# Lecture notes: a minibinder against a cupin-domain protein

The target is the Cupin 2 conserved barrel domain-containing protein from Pseudomonadota.

Target sequence: MKAKIWLGLGLAAISTTAACTLAFAQPAAQPEKPDPTHIPFILPADIPWTGTVGRQQQFKIFGDPAKPGPYVLLMKWYPGAFSRPHYHEKTRYITVISGTWWVSSSNRYDPSKTYPLPAGTVVRDEPMTVHWDGAKDAPVILEISGEGPSPNINVGEDGKPLPPRTPSAPSAPRPE

Starting binder, the first running best: DELMSEDEEIDQYFEKMLEAFMSGDTEKLAELLSAAKNSGDEAYRDMYDNFLPFVARLMAEKQ

Modelled complex:
Amino acid sequence: MKAKIWLGLGLAAISTTAACTLAFAQPAAQPEKPDPTHIPFILPADIPWTGTVGRQQQFKIFGDPAKPGPYVLLMKWYPGAFSRPHYHEKTRYITVISGTWWVSSSNRYDPSKTYPLPAGTVVRDEPMTVHWDGAKDAPVILEISGEGPSPNINVGEDGKPLPPRTPSAPSAPRPE
Amino acid sequence: DELMSEDEEIDQYFEKMLEAFMSGDTEKLAELLSAAKNSGDEAYRDMYDNFLPFVARLMAEKQ
């Protein structure tokens, strides 16, 4: 009887197929543990930020922008923190790593007059170009590279360098 | 009598506000906040406006 033979073969075939399927269903290999001694790295949570918590912090990946030679650094702006109008004497290359970077090219400090540069933006900061920048509602992280020395040179509204001075309390009201 | 830039002065002022807050020196904090609030320099007024929200975010991150 053809029906009885086919039913018996069907059961045996199902059992064999199930066993073969289980034999091929291996778990994925576990990822290798991070090894910073082979390829040096610092995880984001372990970055030894320096500077003012709540304002601006930095981490020098390589070199020092205050000294001759190439440098690469990370810079973090905290929400609501902005630099004053300034320029650099050498070209810098900037990439927005995370967050939104708010920038102005005006000599006048007014955070409401900034424009947004999202993560992934690339910038060539030309020498002697006045700018100021920061973060509004969320922190921003930048990568900055260039050739030092490349100090920040603060400027007045006329665009002229402001010399360093003895610190003082917040000054008299700005002319309206 | 250390010389510093405008950006360094503003950051140092914020550090003093944070130190006063963290140490519980409410009299010093009130002085620093009042001077920043009444400054003719918009950067100090902006710093005053952002200080309390910053502290709130800092405290929330410790939960």

Structures and outcomes alike are computed here, and no experiment has yet tested any of them.

1. The first variant carried Glu9His + Tyr44Leu. It should bind the target less tightly than the running best, by the model's prediction. Binder Glu9, on helix 1, had paired its charge with target Arg165 and lain against Pro167; His9 kept a hydrogen bond and packing with Arg165 but lost the proline. On helix 3, Tyr44 and its replacement Leu44 both rested on target Pro170. Leucine has no aromatic ring to offer that proline, which may have cost something, but the two mutations were not separated. The starting design was kept.

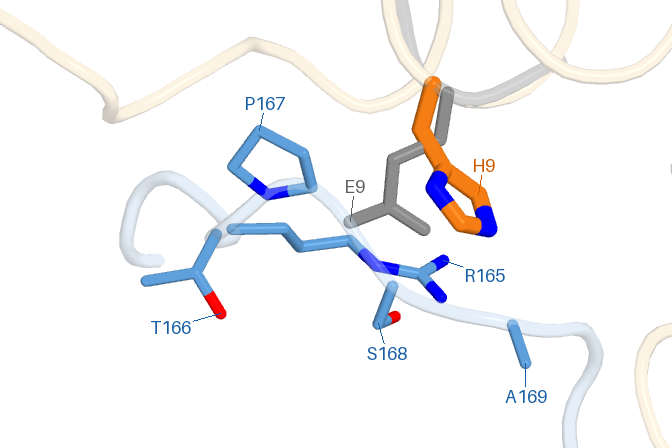
Close-up of Glu9His with target residues Arg165 to Ala169; the old side chain is gray, the new one orange and the target's residues blue. The close-ups each come from a single predicted structure, whose polar contacts are dashed; the text follows the consensus of the predictions, so the two can differ.

2. Next came Met4Arg, in the loop ahead of helix 1. As a result of Met4Arg, affinity is predicted to decrease. Met4 had shared a backbone-to-backbone hydrogen bond with target Arg165 and packed against Pro167, and Arg4 did both as well. Elsewhere, binder Asp7 lost its hydrogen bond to target Asn154, and Asn50 lost one to the backbone of Gly80. A likely reason is repulsion, since the mutation put a positive charge close to the target's own Arg165. The starting design was kept again.

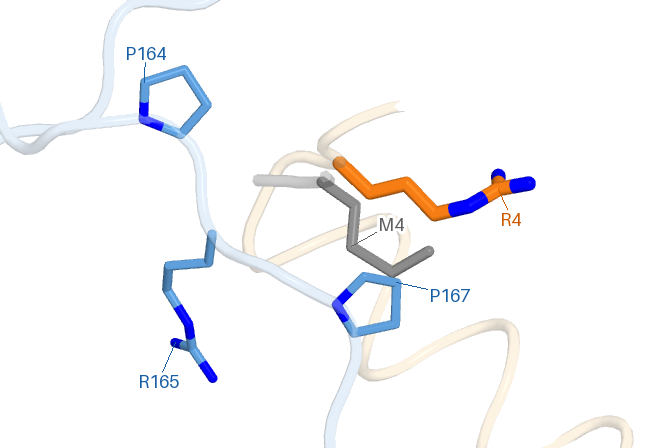
Close-up of Met4Arg with target residues Pro164, Arg165 and Pro167.

3. Phe14Glu changed the middle of helix 1. The short version for Phe14Glu: likely much worse binding. Phe14 had covered target Gly54 and Arg55. With Glu14 the model could no longer place the binder with confidence, so no new contacts can be read. The probable loss is the broad, greasy aromatic surface; glutamate's charge could in principle suit Arg55, but that evidently did not make up for it in the prediction. The running best did not change.

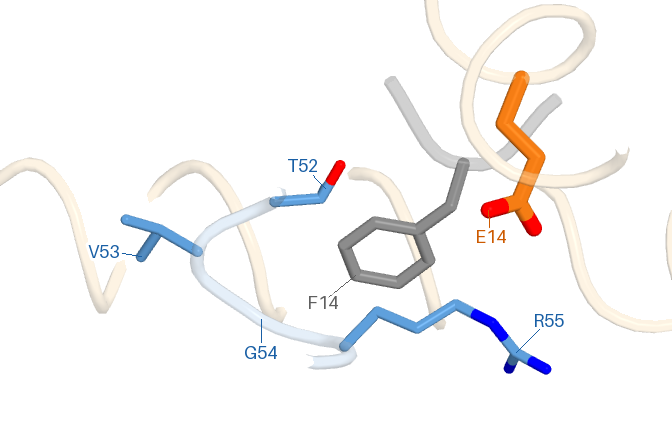
Close-up of Phe14Glu with target residues Thr52, Val53, Gly54 and Arg55.

4. Glu2Asp fell near the start of the binder, in the loop before helix 1. The Glu2Asp variant, set against the running best, is a predicted equivalent binder of the target. Glu2 only grazed target Arg165, Thr166 and Pro167, and Asp2 did the same. Both side chains are negative and differ little in length, which fits the flat result. The mutation was not carried forward.

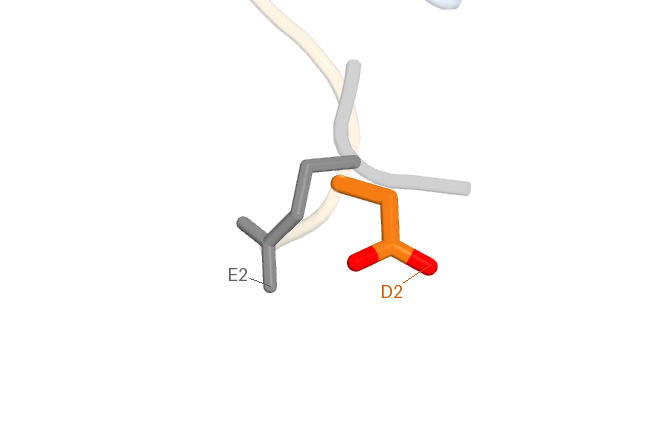
Close-up of Glu2Asp, where no target residue is close enough to be drawn.

5. Arg57Lys sat toward the end of helix 3. The verdict on Arg57Lys is unchanged binding, again as a prediction. Arg57 had packed against target Pro79, while Lys57 held no lasting contact with the target. Asn50 also lost its hydrogen bond to the backbone of Gly80. Since the prediction hardly moved, the Pro79 contact probably contributes little by itself. The starting design remained the running best.

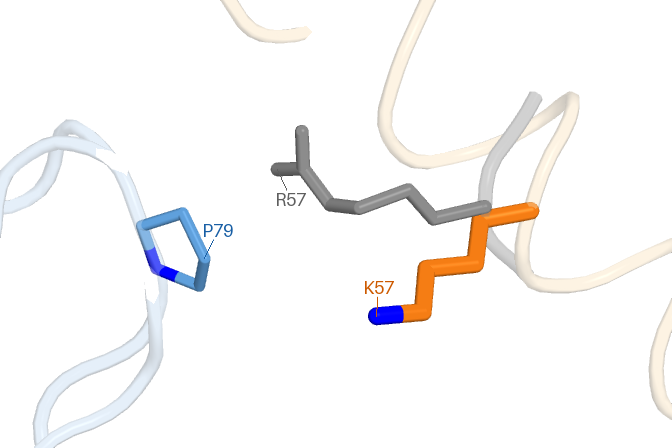
Close-up of Arg57Lys with target residue Pro79.

6. Met4Phe + Glu15His paired the loop position from the second variant with one on helix 1. This variant should bind the target less tightly than the running best, according to the model. The binder settled in a different pose. Phe4 gave up Met4's contacts with Arg165 and Pro167 and lay against target Pro65 and Ser150 instead. Glu15 had packed against Thr52 and hydrogen-bonded to it; His15 only brushed it. With two mutations and a moved binder, the contacts do not show which change mattered. Neither was kept.

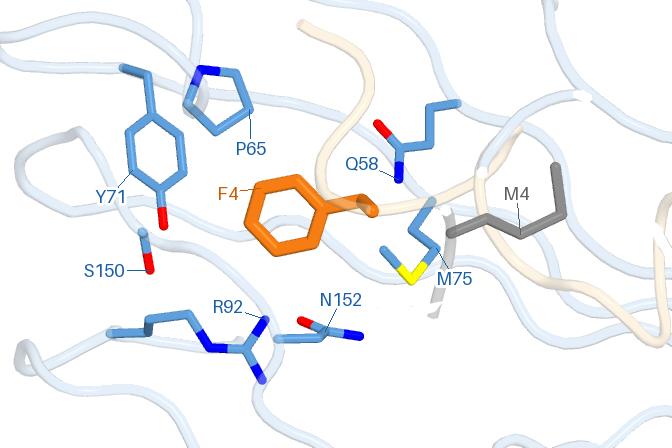
Close-up of Met4Phe, with the old binder laid onto the new pose, and target residues including Pro65, Ser150 and Asn152.

7. Ala35Glu + Gly40Pro altered helix 2 and the loop that follows it. As a result of Ala35Glu + Gly40Pro, affinity is predicted to increase. Ala35 had only skimmed target Pro170, and Gly40 had only skimmed Ser171, Ala172 and Arg174. Glu35 now packed against Pro170, and Pro40 against Ser171, Ala172 and Pro173. The pose shifted: Asp7 gained a salt bridge with Arg165, while Leu3 and Met4 lost contacts there. Larger side chains covering more of this proline-containing stretch may explain the gain, though the two were not tested apart. Both were carried forward in the new running best.

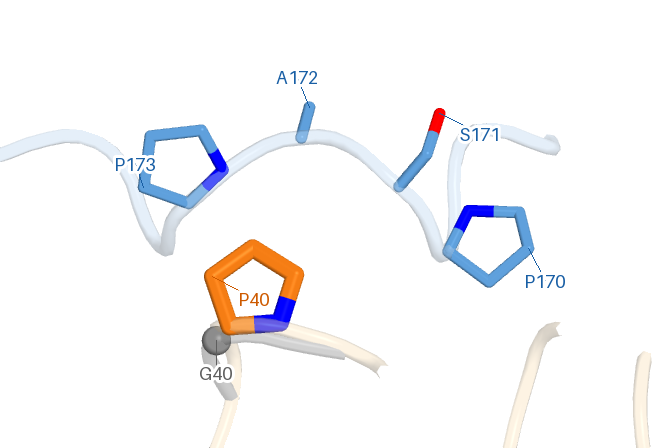
Close-up of Gly40Pro, with the old binder laid onto the new pose, and target residues Pro170, Ser171, Ala172 and Pro173.

8. Asp7Trp was made on helix 1. The short version for Asp7Trp: likely much worse binding. Asp7 had formed a salt bridge with target Arg165; Trp7 instead lay against Gln56 and Ser83. The pose shifted, and although Glu6 gained a salt bridge with Arg84, Glu35 lost its packing on Pro170 and Pro40 its packing on Ala172. Tryptophan is much bulkier than aspartate and has no charge to offer an arginine, a plausible reason for the drop. The running best stood.

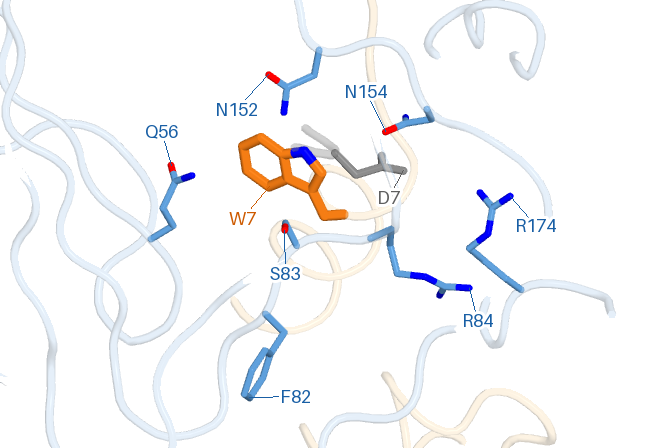
Close-up of Asp7Trp with target residues including Gln56, Ser83, Arg84 and Asn154.

9. Phe54Leu was made on helix 3. The Phe54Leu variant, set against the running best, is modelled as a far weaker binder of the target. Phe54 had packed against target Val53, Gly54 and Tyr78, whereas Leu54 reached only Gly80. In the shifted pose Asp46 gained a salt bridge with Arg84, but Tyr13 and Glu35 both lost Pro170. Leucine is smaller and not aromatic, so it probably fills this site poorly. The mutation was dropped.

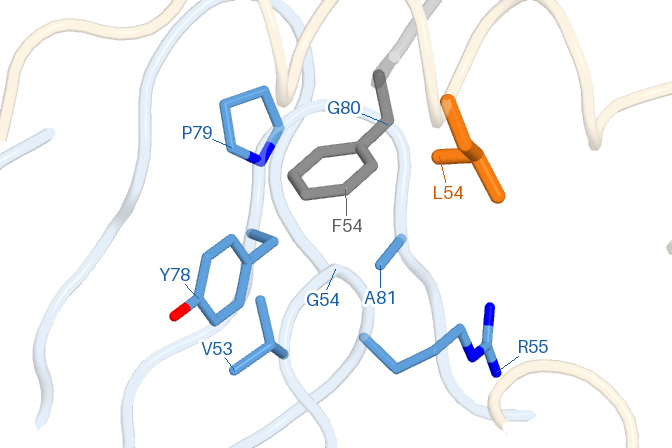
Close-up of Phe54Leu with target residues including Val53, Gly54, Tyr78 and Gly80.

10. Ile10Asp replaced a greasy residue of helix 1 with a charged one. The verdict on Ile10Asp is improved binding, as predicted. Ile10 had packed against target Arg165; Asp10 turned to Arg84, packing against it and forming a salt bridge. The pose shifted again, so that Leu3 and Met4 recovered their contacts with Arg165, while Asp7 lost its salt bridge there. A negative charge beside an arginine is a natural match and may account for the gain. Asp10 was carried forward in the new running best.

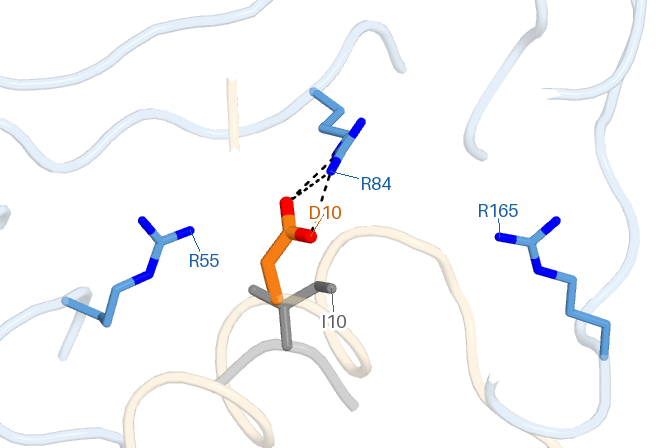
Close-up of Ile10Asp with target residues Arg55, Arg84 and Arg165.

11. Asp7Glu + Asp11Leu + Gln12Ala changed three places on helix 1. The variant should bind the target far less tightly than the running best, in the model's estimate. Asp7 had hydrogen-bonded to Asn154 and to the backbone of Arg84, Asp11 had held a salt bridge with Arg55, and Gln12 had merely grazed Pro167. No reliable placement came out for the variant. Leu11 cannot pair with Arg55, which may have hurt, but the three effects cannot be told apart. None was kept.

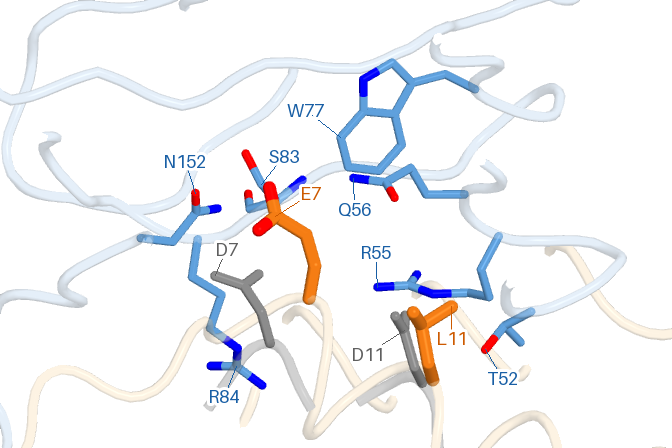
Close-up of Asp7Glu and Asp11Leu, with the variant laid onto the earlier design's pose, and target residues including Thr52, Arg55, Ser83 and Arg84.

12. Ser5Asn + Glu9Met + Glu42Lys touched the first loop, helix 1 and helix 3. As a result, affinity is expected to increase. Asn5, like Ser5, made only glancing contact, near Asn154 and Pro164. Met9 gave up Glu9's salt bridge with Arg165 and its hydrogen bond to the backbone of Ser168, yet still packed against Arg165 and Pro167. Lys42 kept Glu42's packing on Tyr109. Glu6 moved its salt bridge from Arg84 to Arg165, and Asp10 gained one with Arg174. One possible help is that Lys42 no longer sets a negative charge near the target's Asp110, but no single mutation can be credited. All three were carried forward.

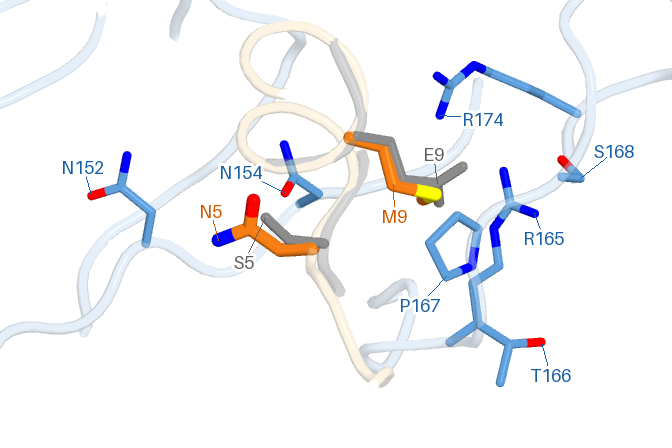
Close-up of Glu9Met and Ser5Asn with target residues including Asn152, Asn154, Arg165 and Pro167.

13. Met4Asp + Glu6Ser came next. The short version for Met4Asp + Glu6Ser: likely worse binding. Met4 had its backbone hydrogen bond with Arg165 and its packing on Pro167. Glu6 had salt bridges with Arg165 and Arg174, and its backbone hydrogen-bonded to Asn154. Neither new residue kept a lasting hold on the target, and Leu3 lost Pro164 and Arg165 too. Serine has no charge to offer the two arginines, a likely part of the loss, though the pair was not split. The running best was unchanged.

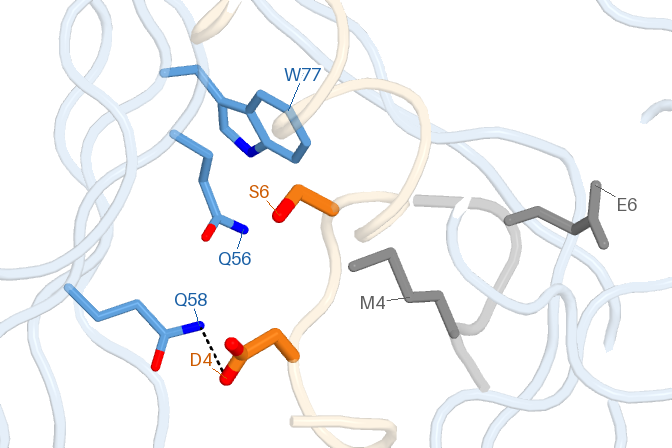
Close-up of Glu6Ser and Met4Asp, with the old binder laid onto the new pose, and target residues Gln56, Gln58 and Trp77.

14. Glu2Gln returned to the second position. The Glu2Gln variant, set against the running best, is an equivalent binder of the target as far as the model can tell. Gln2 skimmed Arg165, Thr166 and Pro167 just as Glu2 had. Losing the charge made little difference, presumably because the contact was so slight. The mutation was not adopted.

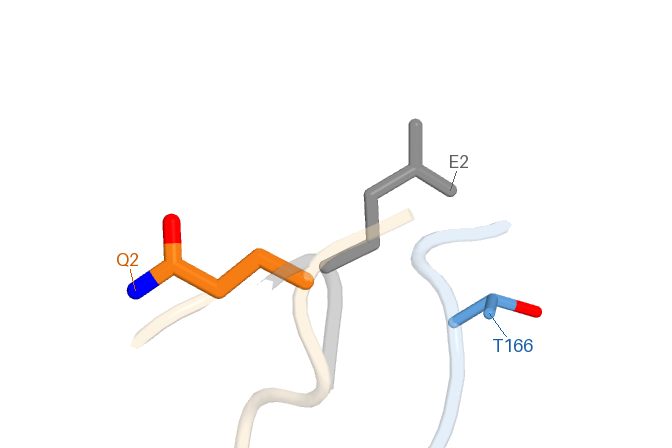
Close-up of Glu2Gln with target residue Thr166.

15. Glu6Ser + Glu35Arg + Asp46Asn spanned all three helices. The verdict on this variant is strongly reduced binding, by prediction. Glu6 had bridged Arg165 and Arg174, Glu35 had packed against Pro170, and Asp46 had hydrogen-bonded to Tyr109. The model could not settle on a trustworthy pose. Each mutation removed a negative charge from a binder that faces several arginines, a reasonable suspect, but the blame cannot be divided. The running best was kept.

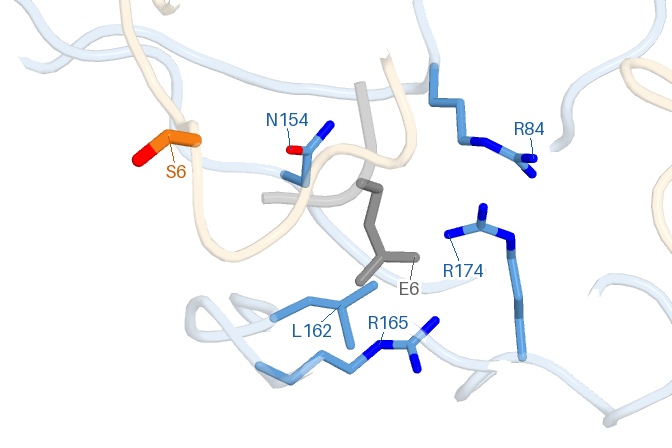
Close-up of Glu6Ser, with the variant laid onto the earlier design's pose, and target residues including Asn154, Leu162, Arg165 and Arg174.

16. Leu3Met was made in the first loop. This variant should bind the target as well as the running best, the model suggests. Leu3 had packed against Pro164, Arg165 and Thr166, and Met3 kept the first two. Both side chains are greasy and of similar size, so a small difference is unsurprising. Leu3 was retained.

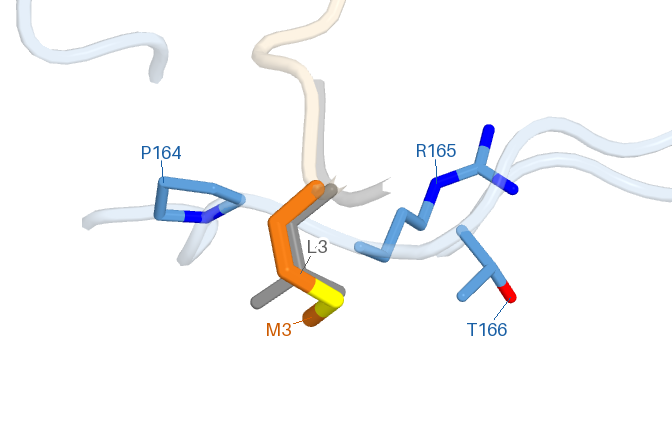
Close-up of Leu3Met with target residues Pro164, Arg165 and Thr166.

17. Glu15Lys + Asp46Trp + Arg57Leu combined one position on helix 1 with two on helix 3. As a result, affinity is predicted to decrease sharply. Glu15 had hydrogen-bonded to Thr52, Asp46 to Tyr109, and Arg57 had packed against Pro79. The variant's pose was too uncertain to read. Trp46 is far bulkier than aspartate and may not have fitted, but the three mutations were never separated. None was carried forward.

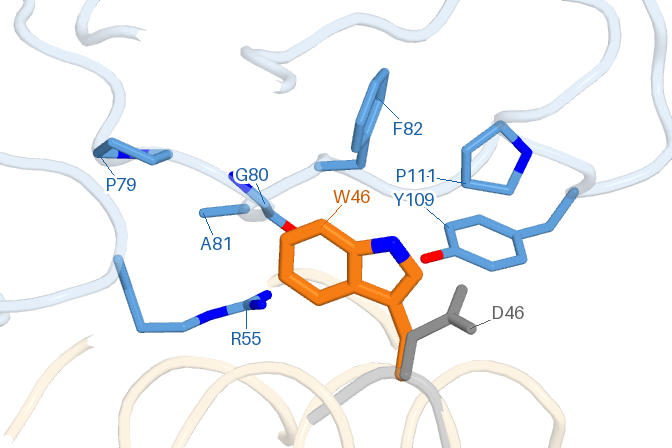
Close-up of Asp46Trp, with the variant laid onto the earlier design's pose, and target residues including Pro79, Gly80, Phe82 and Tyr109.

18. Glu2Met + Phe14Val revisited two earlier positions. The short version for Glu2Met + Phe14Val: likely much worse binding. Glu2 had made only passing contact, while Phe14 had covered Gly54 and Arg55. Once more the binder could not be placed with confidence. Valine is smaller than phenylalanine and has no ring, so position 14 is the likelier source, though the pair was not split. The running best stood.

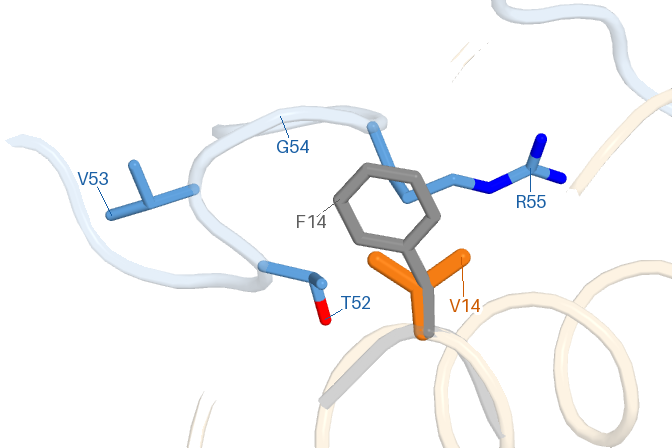
Close-up of Phe14Val, with the variant laid onto the earlier design's pose, and target residues Thr52, Val53, Gly54 and Arg55.

The overall best is therefore the variant that added Ser5Asn + Glu9Met + Glu42Lys to the earlier Ala35Glu, Gly40Pro and Ile10Asp. It is predicted to bind far better than the starting design.

Final binder sequence: DELMNEDEMDDQYFEKMLEAFMSGDTEKLAELLSEAKNSPDKAYRDMYDNFLPFVARLMAEKQ

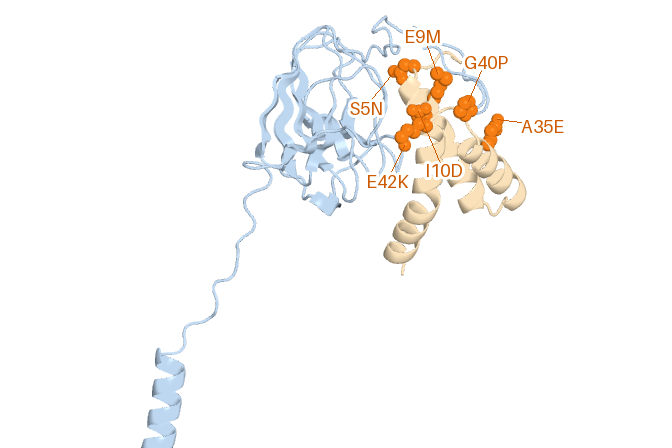
The whole final complex, with the target pale blue, the binder pale orange, and the side chains that differ from the start shown as orange spheres.

What does this target want from a binder? The predictions favor, first, large aromatic side chains at positions 14 and 54, set against the target's Val53, Gly54, Arg55 and Tyr78. Phe14Glu and Phe54Leu, each made alone, were both strongly disfavored.

Second, they favor negative charge facing the target's arginines. Asp10 is the clearest case, because it was tested alone. Glu6 and Asp11 fit the same idea, but were changed only in company. Asp7 should stay aspartate: tryptophan alone did badly, and glutamate did so alongside two other mutations. The rule has limits, since Met9 replaced a glutamate in a variant that improved.

Third, the target's proline-containing stretch from Pro164 to Pro173 appears to welcome packing from Leu3 or Met3, Met4, Met9, Glu35, Pro40 and Tyr44. Met4 is best left alone: arginine was worse by itself, and phenylalanine and aspartate were worse in pairs. Near Tyr109 and Asp110, Lys42 and Asp46 look suitable, on less certain evidence.

Positions 2 and 57 seem forgiving of mild changes. What to avoid is added positive charge beside Arg165, small or charged replacements for the two key phenylalanines, and several simultaneous changes to residues already holding the target.